# A nanobody against Mesoderm development candidate 2

A methionine lies exposed on a strand of Mesoderm development candidate 2, a protein from Rhabditida. Phenylalanines and other oily side chains extend it into a hydrophobic patch, with charged residues around the rim. Our binder is a 119-residue nanobody modelled against this patch.

The target sequence: MQAATPEELMMLSKKGQSVMMFVGIGDVNGKRAEKVYTERWTGVWQNSLFNNHIDVQTFTIDDNRAVFLFADGSKAWEGKDFLLKQPQVSEVSLEGRQYPGPAFKGEKKEEL

The starting nanobody: QVQLVESGGGVVQPGRSLRLSCAASGFTVSSYDMGWYRQAPGKQRELVAYIVAYKDSTRYADSVKGRFTISRDNSKNTMYLQMNSLKPEDTAVYYCARIDPDDYGKQYWGQGTQVTVSS

Computed backbone of the complex, before any changes:
């Protein structure tokens, strides 16, 4: 048995506990994403996660930001990995860490 | 140092109203995103209302939209959840939470207050 990584330990510590993840939506044609666009994509991603047996509640909390509430917090890291592959995602924030997504355009870089 | 204390729960009949309070200490309620969560027996925790830092932008779960209202009173450093037209399905322990987007979604929780809606 290999020793668990720090990420694996955090994931296991959240099994059965709710975990909130913040998802940023990148600019559209050089302009801030609008609420309708953000709601559309968060809906698509929620359905994708549900089809992979990951139960998540989503809220659009700004024109270009959404909350994903994972009922089982151990699943949030899988959700993070999925969202980081989506072209529209600028960033994901999960349990004290920020991950740049494909639409990230800032000079802010989070050391991992 | 951060403390959140929920109050205002109780047993009420369907159709009645309750107002929950979340008294905060160690921070200013307007400076953070905040929310109300609930958990019914045997169910997963559900976010029911959310209010954005410095703005009064609010969001609600579809199951409570039009019936519940989240608000803040900065002079009392307290967040509220006004719950109108209560249904048996609203029976749950309700928690308030401070959400810290600057600390990558870190959350602080209160102890919860029980709301029971039954005839």
């Amino acid at each position: 048995m290999q020793a668990a990584t720090p990420e694996e330990l955090m994931m296991l510590s959240k099994k059965g506990q709710s975990v909130m993840m913040f998802v940023g939506i990148g600019d559209v044609n050089g302009k801030r994403a609008e609420k309708v666009y953000t709601e559309r994509w968060t809906g698509v991603w929620q359905n994708s996660l549900f089809n992979n047996h990951i139960d998540v509640q989503t809220f659009t909390i700004d024109d270009n930001r959404a909350v994903f509430l994972f009922a089982d917090g151990s699943k949030a890291w899988e959700g993070k990995d999925f969202l980081l592959k989506q072209p529209q995602v600028s960033e994901v924030s999960l349990e004290g860490r920020q991950y740049p997504g494909p639409a990230f355009k800032g000079e802010k870089k989070e050391e991992l | 140092q951060v403390q959140l204390v929920e109050s205002g729960g109780g047993v009420v009949q369907p159709g009645r109203s309750l107002r929950l309070s979340c008294a905060a200490s160690g921070f200013t309620v307007s400076s953070y995103d905040m929310g109300w969560y609930r958990q019914a027996p045997g169910k997963q925790r559900e976010l029911v209302a959310y209010i954005v830092a410095y703005k009064d932008s609010t969001r609600y779960a579809d199951s409570v939209k039009g019936r519940f209202t989240i608000s803040r009173d900065n002079s009392k450093n307290t967040m509220y959840l006004q719950m109108n037209s209560l249904k048996p399905e609203d029976t749950a322990v309700y928690y308030c939470a401070r959400i810290d987007p600057d600390d990558y979604g870190k959350q602080y929780w209160g102890q919860g207050t029980q709301v029971t809606v039954s005839s």

Every structure and binding effect here is computed, not measured. Numbering runs sequentially along each chain and follows no antibody scheme.

That methionine is the target's M20, and at the start the binder's Y37, Y50, I99 and Q107 gather around it. Of the binder's loops, CDR1 meets target R65, CDR2 lies along F59 to D62, and CDR3 reaches F22 and the turn around G96. Each round makes one or two swaps in the current lead, the best design so far.

1. Binder Y50 rests on the target's M20, I61 and V67, while binder R59 lies along F59, T60 and I61, near the like-charged K35. With Y50I and R59Q, would you predict a stronger or weaker binder? Neither; it is comparable, and the lead stays. I50 touches F59 and I61, and Q59 hydrogen-bonds to K35 while keeping a bond to the T60 backbone. In CDR3, P101 gains target F22, but Y104 loses S93, G96 and Q98, so gains and losses may cancel.

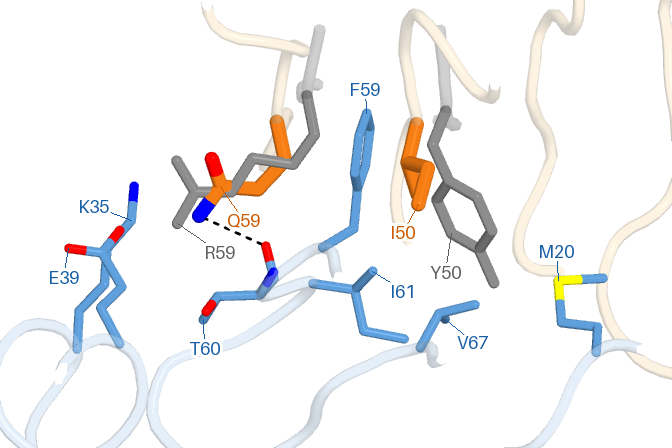
R59Q and Y50I, with old side chains gray, new ones orange and target residues blue, including M20, K35, F59 and I61. Each close-up shows one of several predicted models, with close polar atoms joined by dashes; a bond that most other predictions lack is treated as absent in the text.

2. Y50L shrinks the same tyrosine, and Y104R replaces a CDR3 ring lying against target S93, G96, R97 and Q98. What happens to complex formation? It is predicted to be disfavoured. The variant cannot be placed reliably. Arginine might be repelled by R97, but either swap could be responsible.

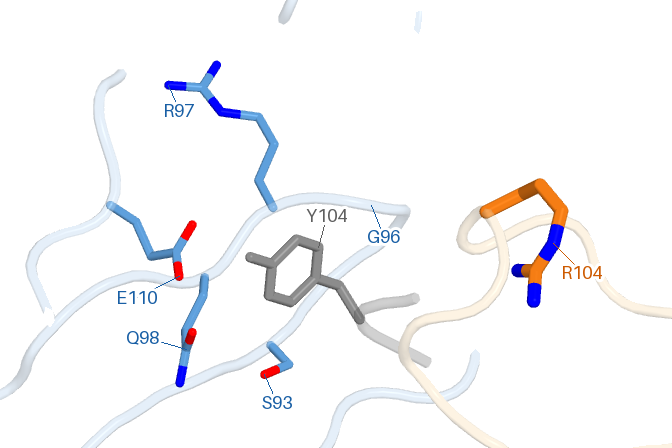
Y104R laid onto the earlier pose, near target S93, G96, R97 and Q98.

3. Y104F removes only the hydroxyl from that ring beside the target's G96 turn. What is the predicted effect on binding? Neutral, so the tyrosine stays. F104 loses S93, keeps G96, R97 and Q98, and makes a backbone hydrogen bond with G96, while binder Y50 picks up F59. The hydroxyl looks dispensable.

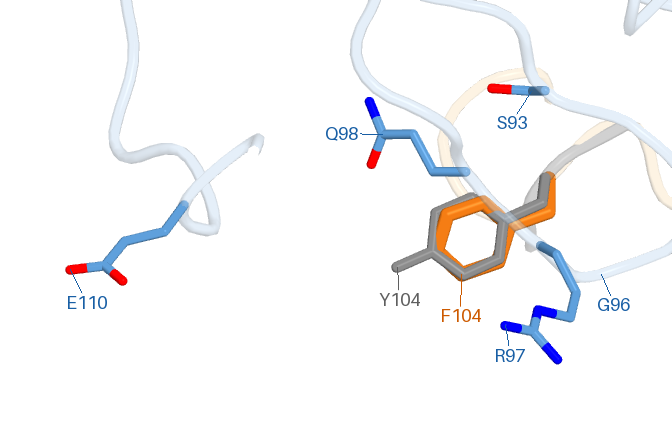
Y104F beside target S93, G96, R97 and Q98.

4. Binder I99, in CDR3, sits on target M20 and F22. Should we expect I99W to boost binding? No, expect about the same, and the lead is unchanged. Tryptophan offers more hydrophobic surface, but the modelled complex is too uncertain to show whether it is used.

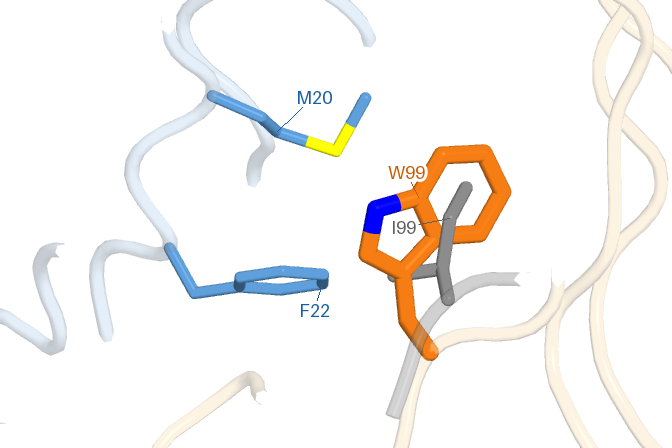
I99W with target M20 and F22.

5. Binder V52, in CDR2, leans on target I61. Does V52A tend to improve or spoil binding? It is predicted to spoil it. No dependable arrangement emerges, though alanine is plausibly too short to cover I61.

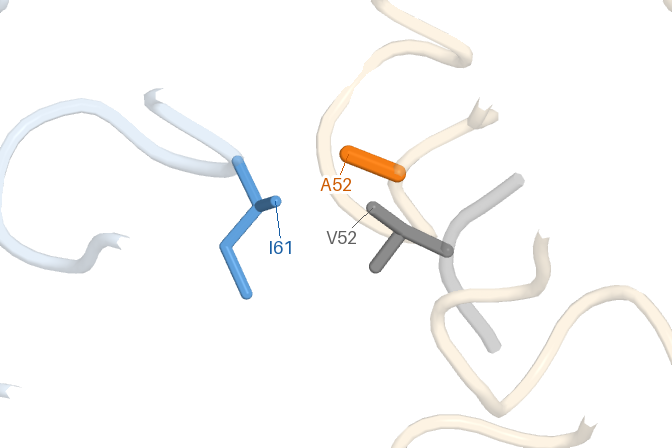
V52A next to target I61.

6. Binder D103 grazes target G96, and Y104 lies across the same turn. Would D103R with Y104R make a stronger or weaker binder? Weaker, by prediction, with no clear docking geometry. Added positive charge near target R97 may be unwelcome, as in round 2, though Y104R is never tested alone.

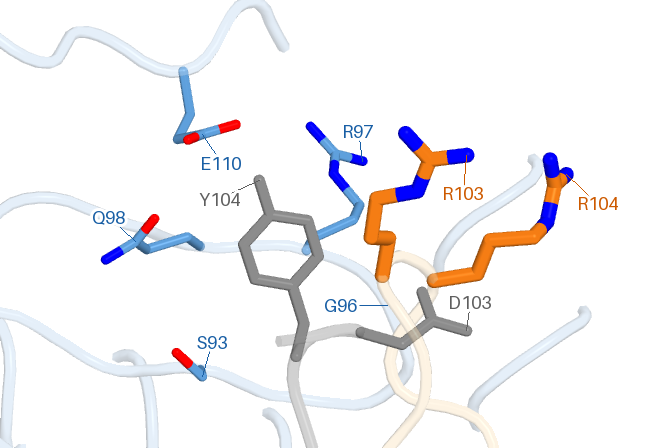
Y104R and D103R overlaid on the earlier pose, with target G96, R97 and Q98.

7. Binder Q107, late in CDR3, touches target M20. Can you predict what Q107Y does to complex formation? It is predicted to be strongly favoured, and this becomes the current lead. Y107 still lies against M20 and adds hydrogen bonds to the M20 backbone and to target E95. Binder W109 also settles onto M20. Tyrosine probably suits this boundary because it can cover an oily side chain while bonding to a polar neighbour.

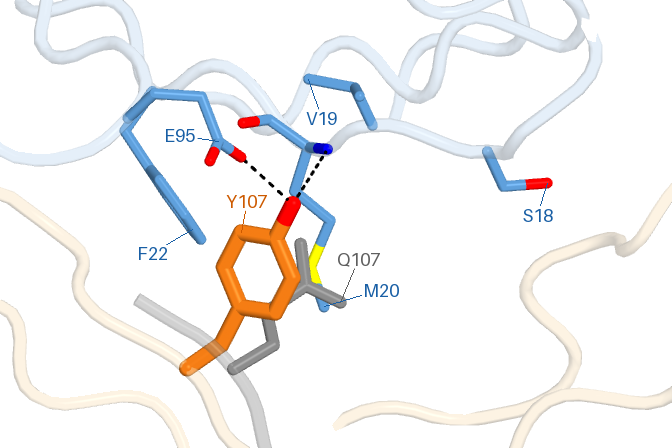
Q107Y among target S18, V19, M20, F22 and E95.

8. In the current lead, Y50 rests on target F59 and I61, and I99 on M20 and F22. How do Y50Q and I99Y affect predicted binding? Negatively, and by a lot. The contacts are uncertain. Glutamine may be too polar for the patch, or tyrosine may fit poorly at 99.

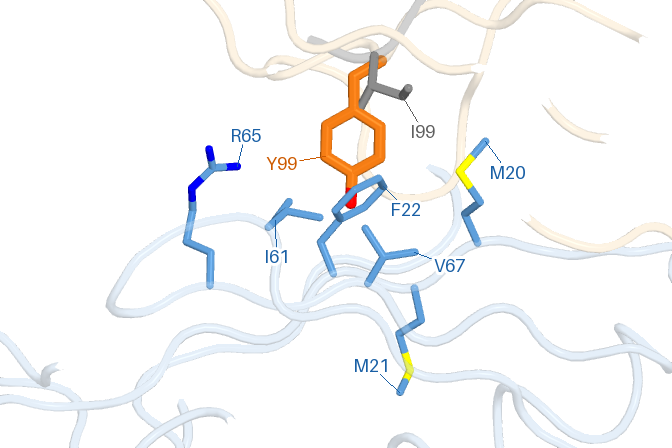
I99Y laid onto the earlier pose, near target M20, F22, I61 and V67.

9. Binder A53 has no lasting contact with the target, and P101 only brushes target R65. Should we expect a boost from A53S and P101M? No, expect a steep decline. The variant has no trustworthy placement, and the sparse original contacts do not explain the loss.

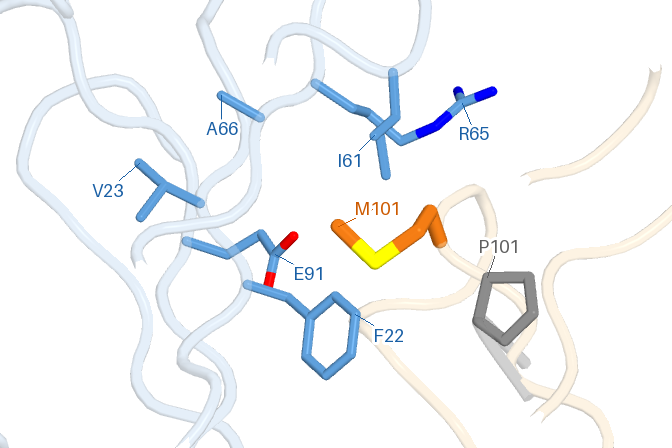
P101M with target F22, I61 and R65.

10. Binder R59 hydrogen-bonds to the target's T60 backbone beside K35 and F59, while Y107 holds M20 and E95. Do R59K and Y107T improve or spoil binding? They are predicted to spoil it badly, leaving the pose unresolved. Threonine probably cannot span M20 and E95, and lysine may not reproduce arginine's contacts.

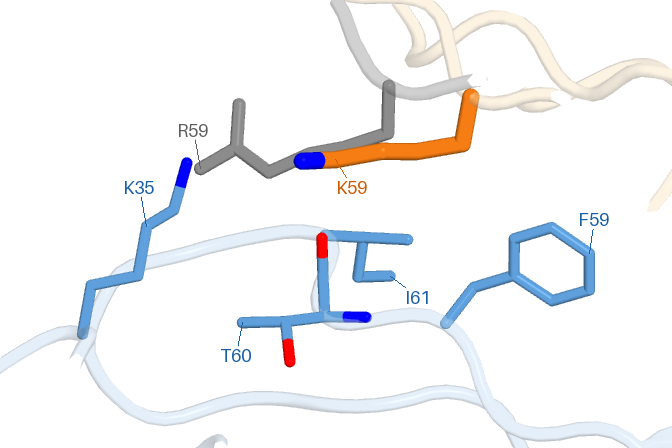
R59K beside target K35, F59, T60 and I61.

11. Y104M replaces the ring on target G96 and Q98, and Y107W enlarges the one on M20 and E95. Would you call the result stronger or weaker? Much weaker, the prediction says, and no reliable structure shows why. Tryptophan's bulk and missing hydroxyl are suspects, as is the lost ring at 104.

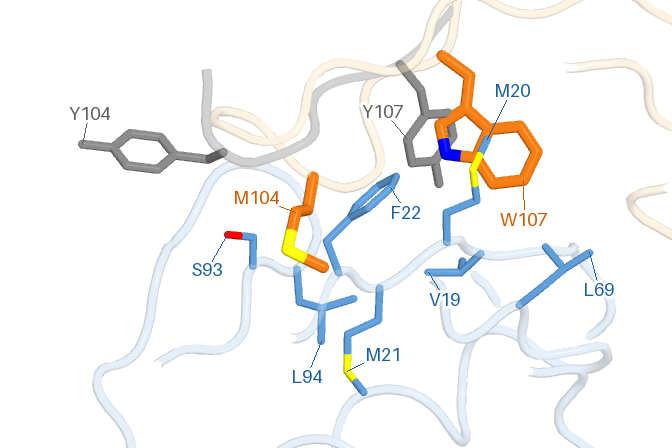
Y104M and Y107W placed on the earlier pose, with target M20, F22, L69 and S93.

12. Y50M changes just the binder tyrosine covering target F59 and I61. How does complex formation respond? It is predicted to be heavily disfavoured. The new contacts cannot be read with confidence, but hydrophobicity alone seems insufficient: a flexible methionine may fill this space less well than the ring.

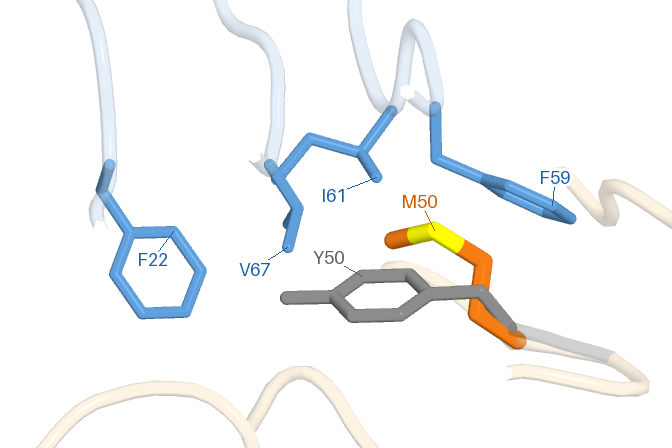
Y50M overlaid on the earlier pose, among target F22, F59, I61 and V67.

13. Binder D33, in CDR1, forms a salt bridge with target R65. What is the computed effect of D33N on binding? Sharply negative. The variant finds no convincing orientation. Since asparagine keeps roughly the shape of aspartate, the lost charge is the likely cause.

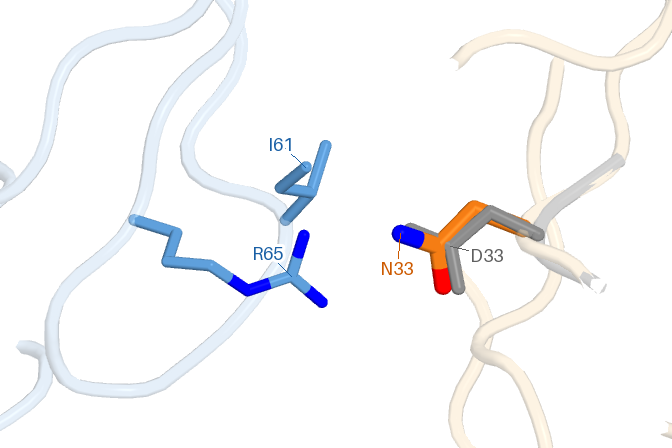
D33N laid onto the earlier pose, beside target I61 and R65.

14. Binder D56, in CDR2, makes no regular target contact, while I99 sits on M20 and F22. Should we expect D56G and I99V to boost binding? Yes, a boost is predicted, and both join the lead. V99 keeps the same partners, and G56 still has none to speak of. Elsewhere, binder Q44 gains a hydrogen bond to target D55, and R59 slips off T60. Valine may fit more easily, or glycine may relax the loop; the contacts do not decide between them.

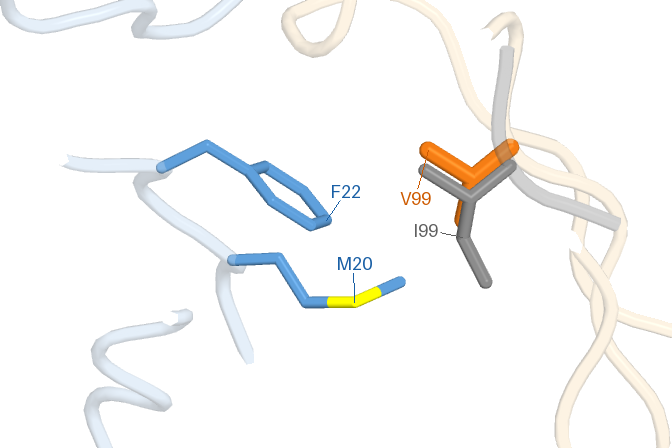
I99V against target M20 and F22.

15. Binder V52 now only skims target I61, and P101 has no steady partner. Do V52T and P101M tend to improve or spoil binding? They are predicted to improve it, and both are carried forward. T52 lightly touches I61 and R65, M101 reaches target F22, and the salt bridge from binder D33 to R65 is regained. Covering F22 may help, but P101M also appears in round 9's decline, so its value may depend on the surrounding swaps.

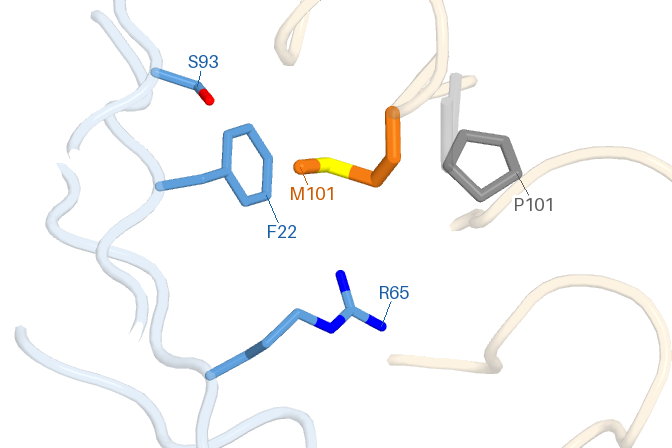
P101M with target F22, R65 and S93.

16. Binder R59 now lies on target F59 and I61 and forms a salt bridge with D63, though it remains close to K35. Would R59L give a stronger or weaker binder? Far weaker, by prediction, with no settled pose. Losing arginine's reach and its pairing with D63 probably outweighs any relief from repulsion by K35.

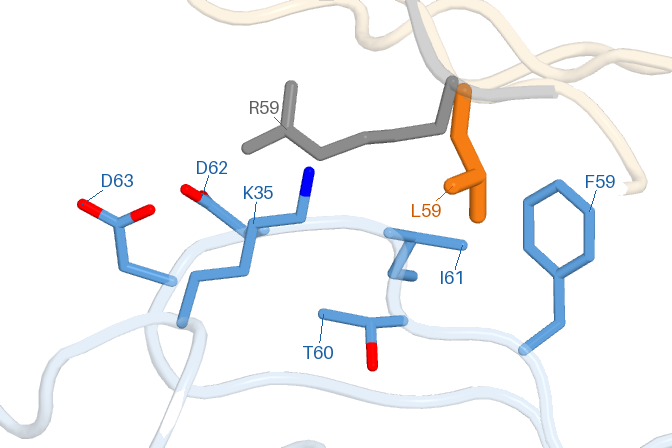
R59L set on the earlier pose, near target K35, F59, I61 and D63.

17. V99I restores isoleucine over target M20 and F22, and Y107E replaces the tyrosine spanning M20 and E95. What do you predict for complex formation? It is expected to be strongly disfavoured. The geometry is uncertain, but glutamate would bring a negative charge toward E95 and remove the ring from M20. The reversal at 99 may also contribute.

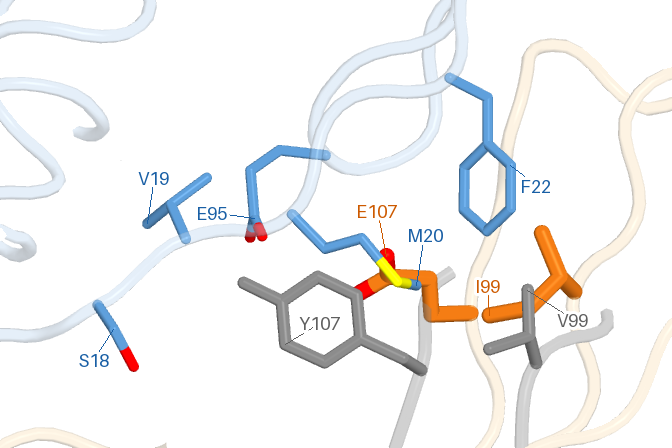
Y107E and V99I with target M20, F22 and E95.

18. Binder Y104 lies along target G96, R97 and Q98, and Y107 against M20 and E95. What is the predicted effect of Y104L with Y107I? Negative, severely so. No firm placement results. These branched side chains are oily, but they lack flat rings and cannot hydrogen-bond to E95, which may account for the drop.

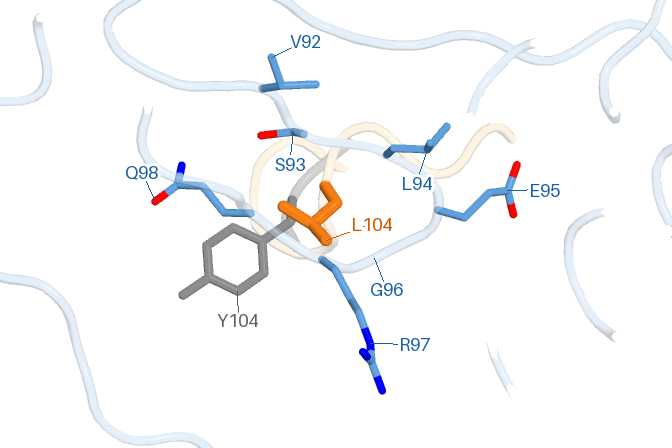
Y104L laid onto the earlier pose, along target V92 through Q98.

19. A53S alters a binder residue with no consistent target contact, and Y107E alters the one on M20 and E95. Should we expect a boost? No, expect a large decline, again without a dependable structure. Repulsion from E95 is plausible, although A53S is never tested alone and cannot be cleared.

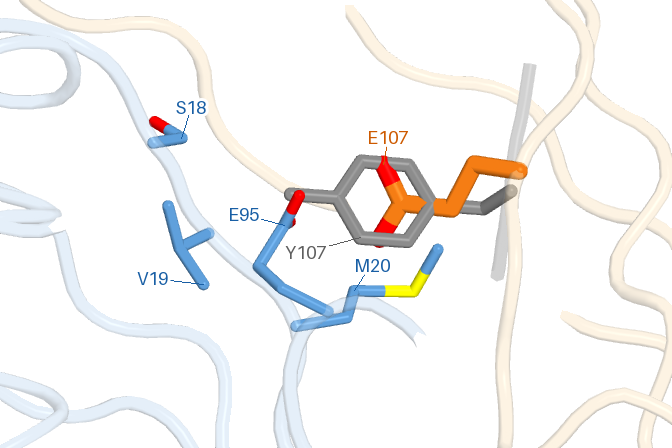
Y107E near target S18, V19, M20 and E95.

The best design overall is the lead from round 15, carrying V52T, D56G, I99V, P101M and Q107Y. It is predicted to bind far better than the start, and its interface is modelled with confidence.

Its sequence: QVQLVESGGGVVQPGRSLRLSCAASGFTVSSYDMGWYRQAPGKQRELVAYITAYKGSTRYADSVKGRFTISRDNSKNTMYLQMNSLKPEDTAVYYCARVDMDDYGKYYWGQGTQVTVSS

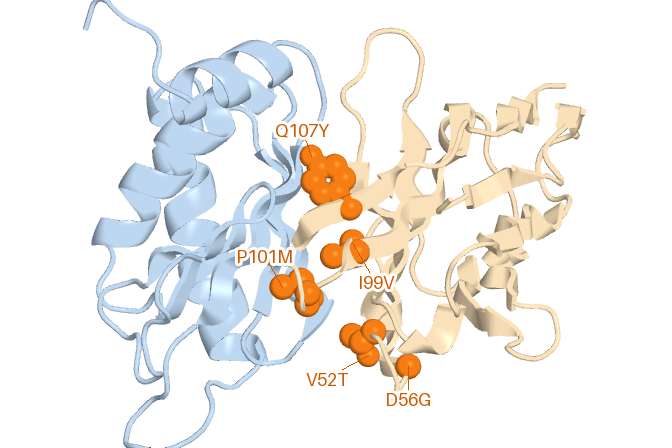
The whole final complex, with the target pale blue, the binder pale orange and side chains that differ from the start as orange spheres.

The predictions favour a binder that covers the target's hydrophobic strands and pairs with the charges around them. Binder Y37, V99, Y107 and W109 surround target M20, V99 and M101 cover F22, and L47 and Y50 rest on F59. The clearest preference is tyrosine at 107, which combines contact with M20 and a hydrogen bond to E95. Valine at 99 and methionine at 101 belong to favoured pairs of swaps, so neither earns credit alone.

Around the rim, the predictions favour aspartate at binder position 33 for target R65, and arginine at 59 to lie along F59 and I61 and reach D63. Position 104 accepts tyrosine or phenylalanine against the G96 turn. The single swaps to avoid are D33N, Y50M, V52A and R59L, which give up a charge, a ring or bulk. Paired swaps also argue, less directly, against adding arginines near target R97 and against replacing the binder's Y107.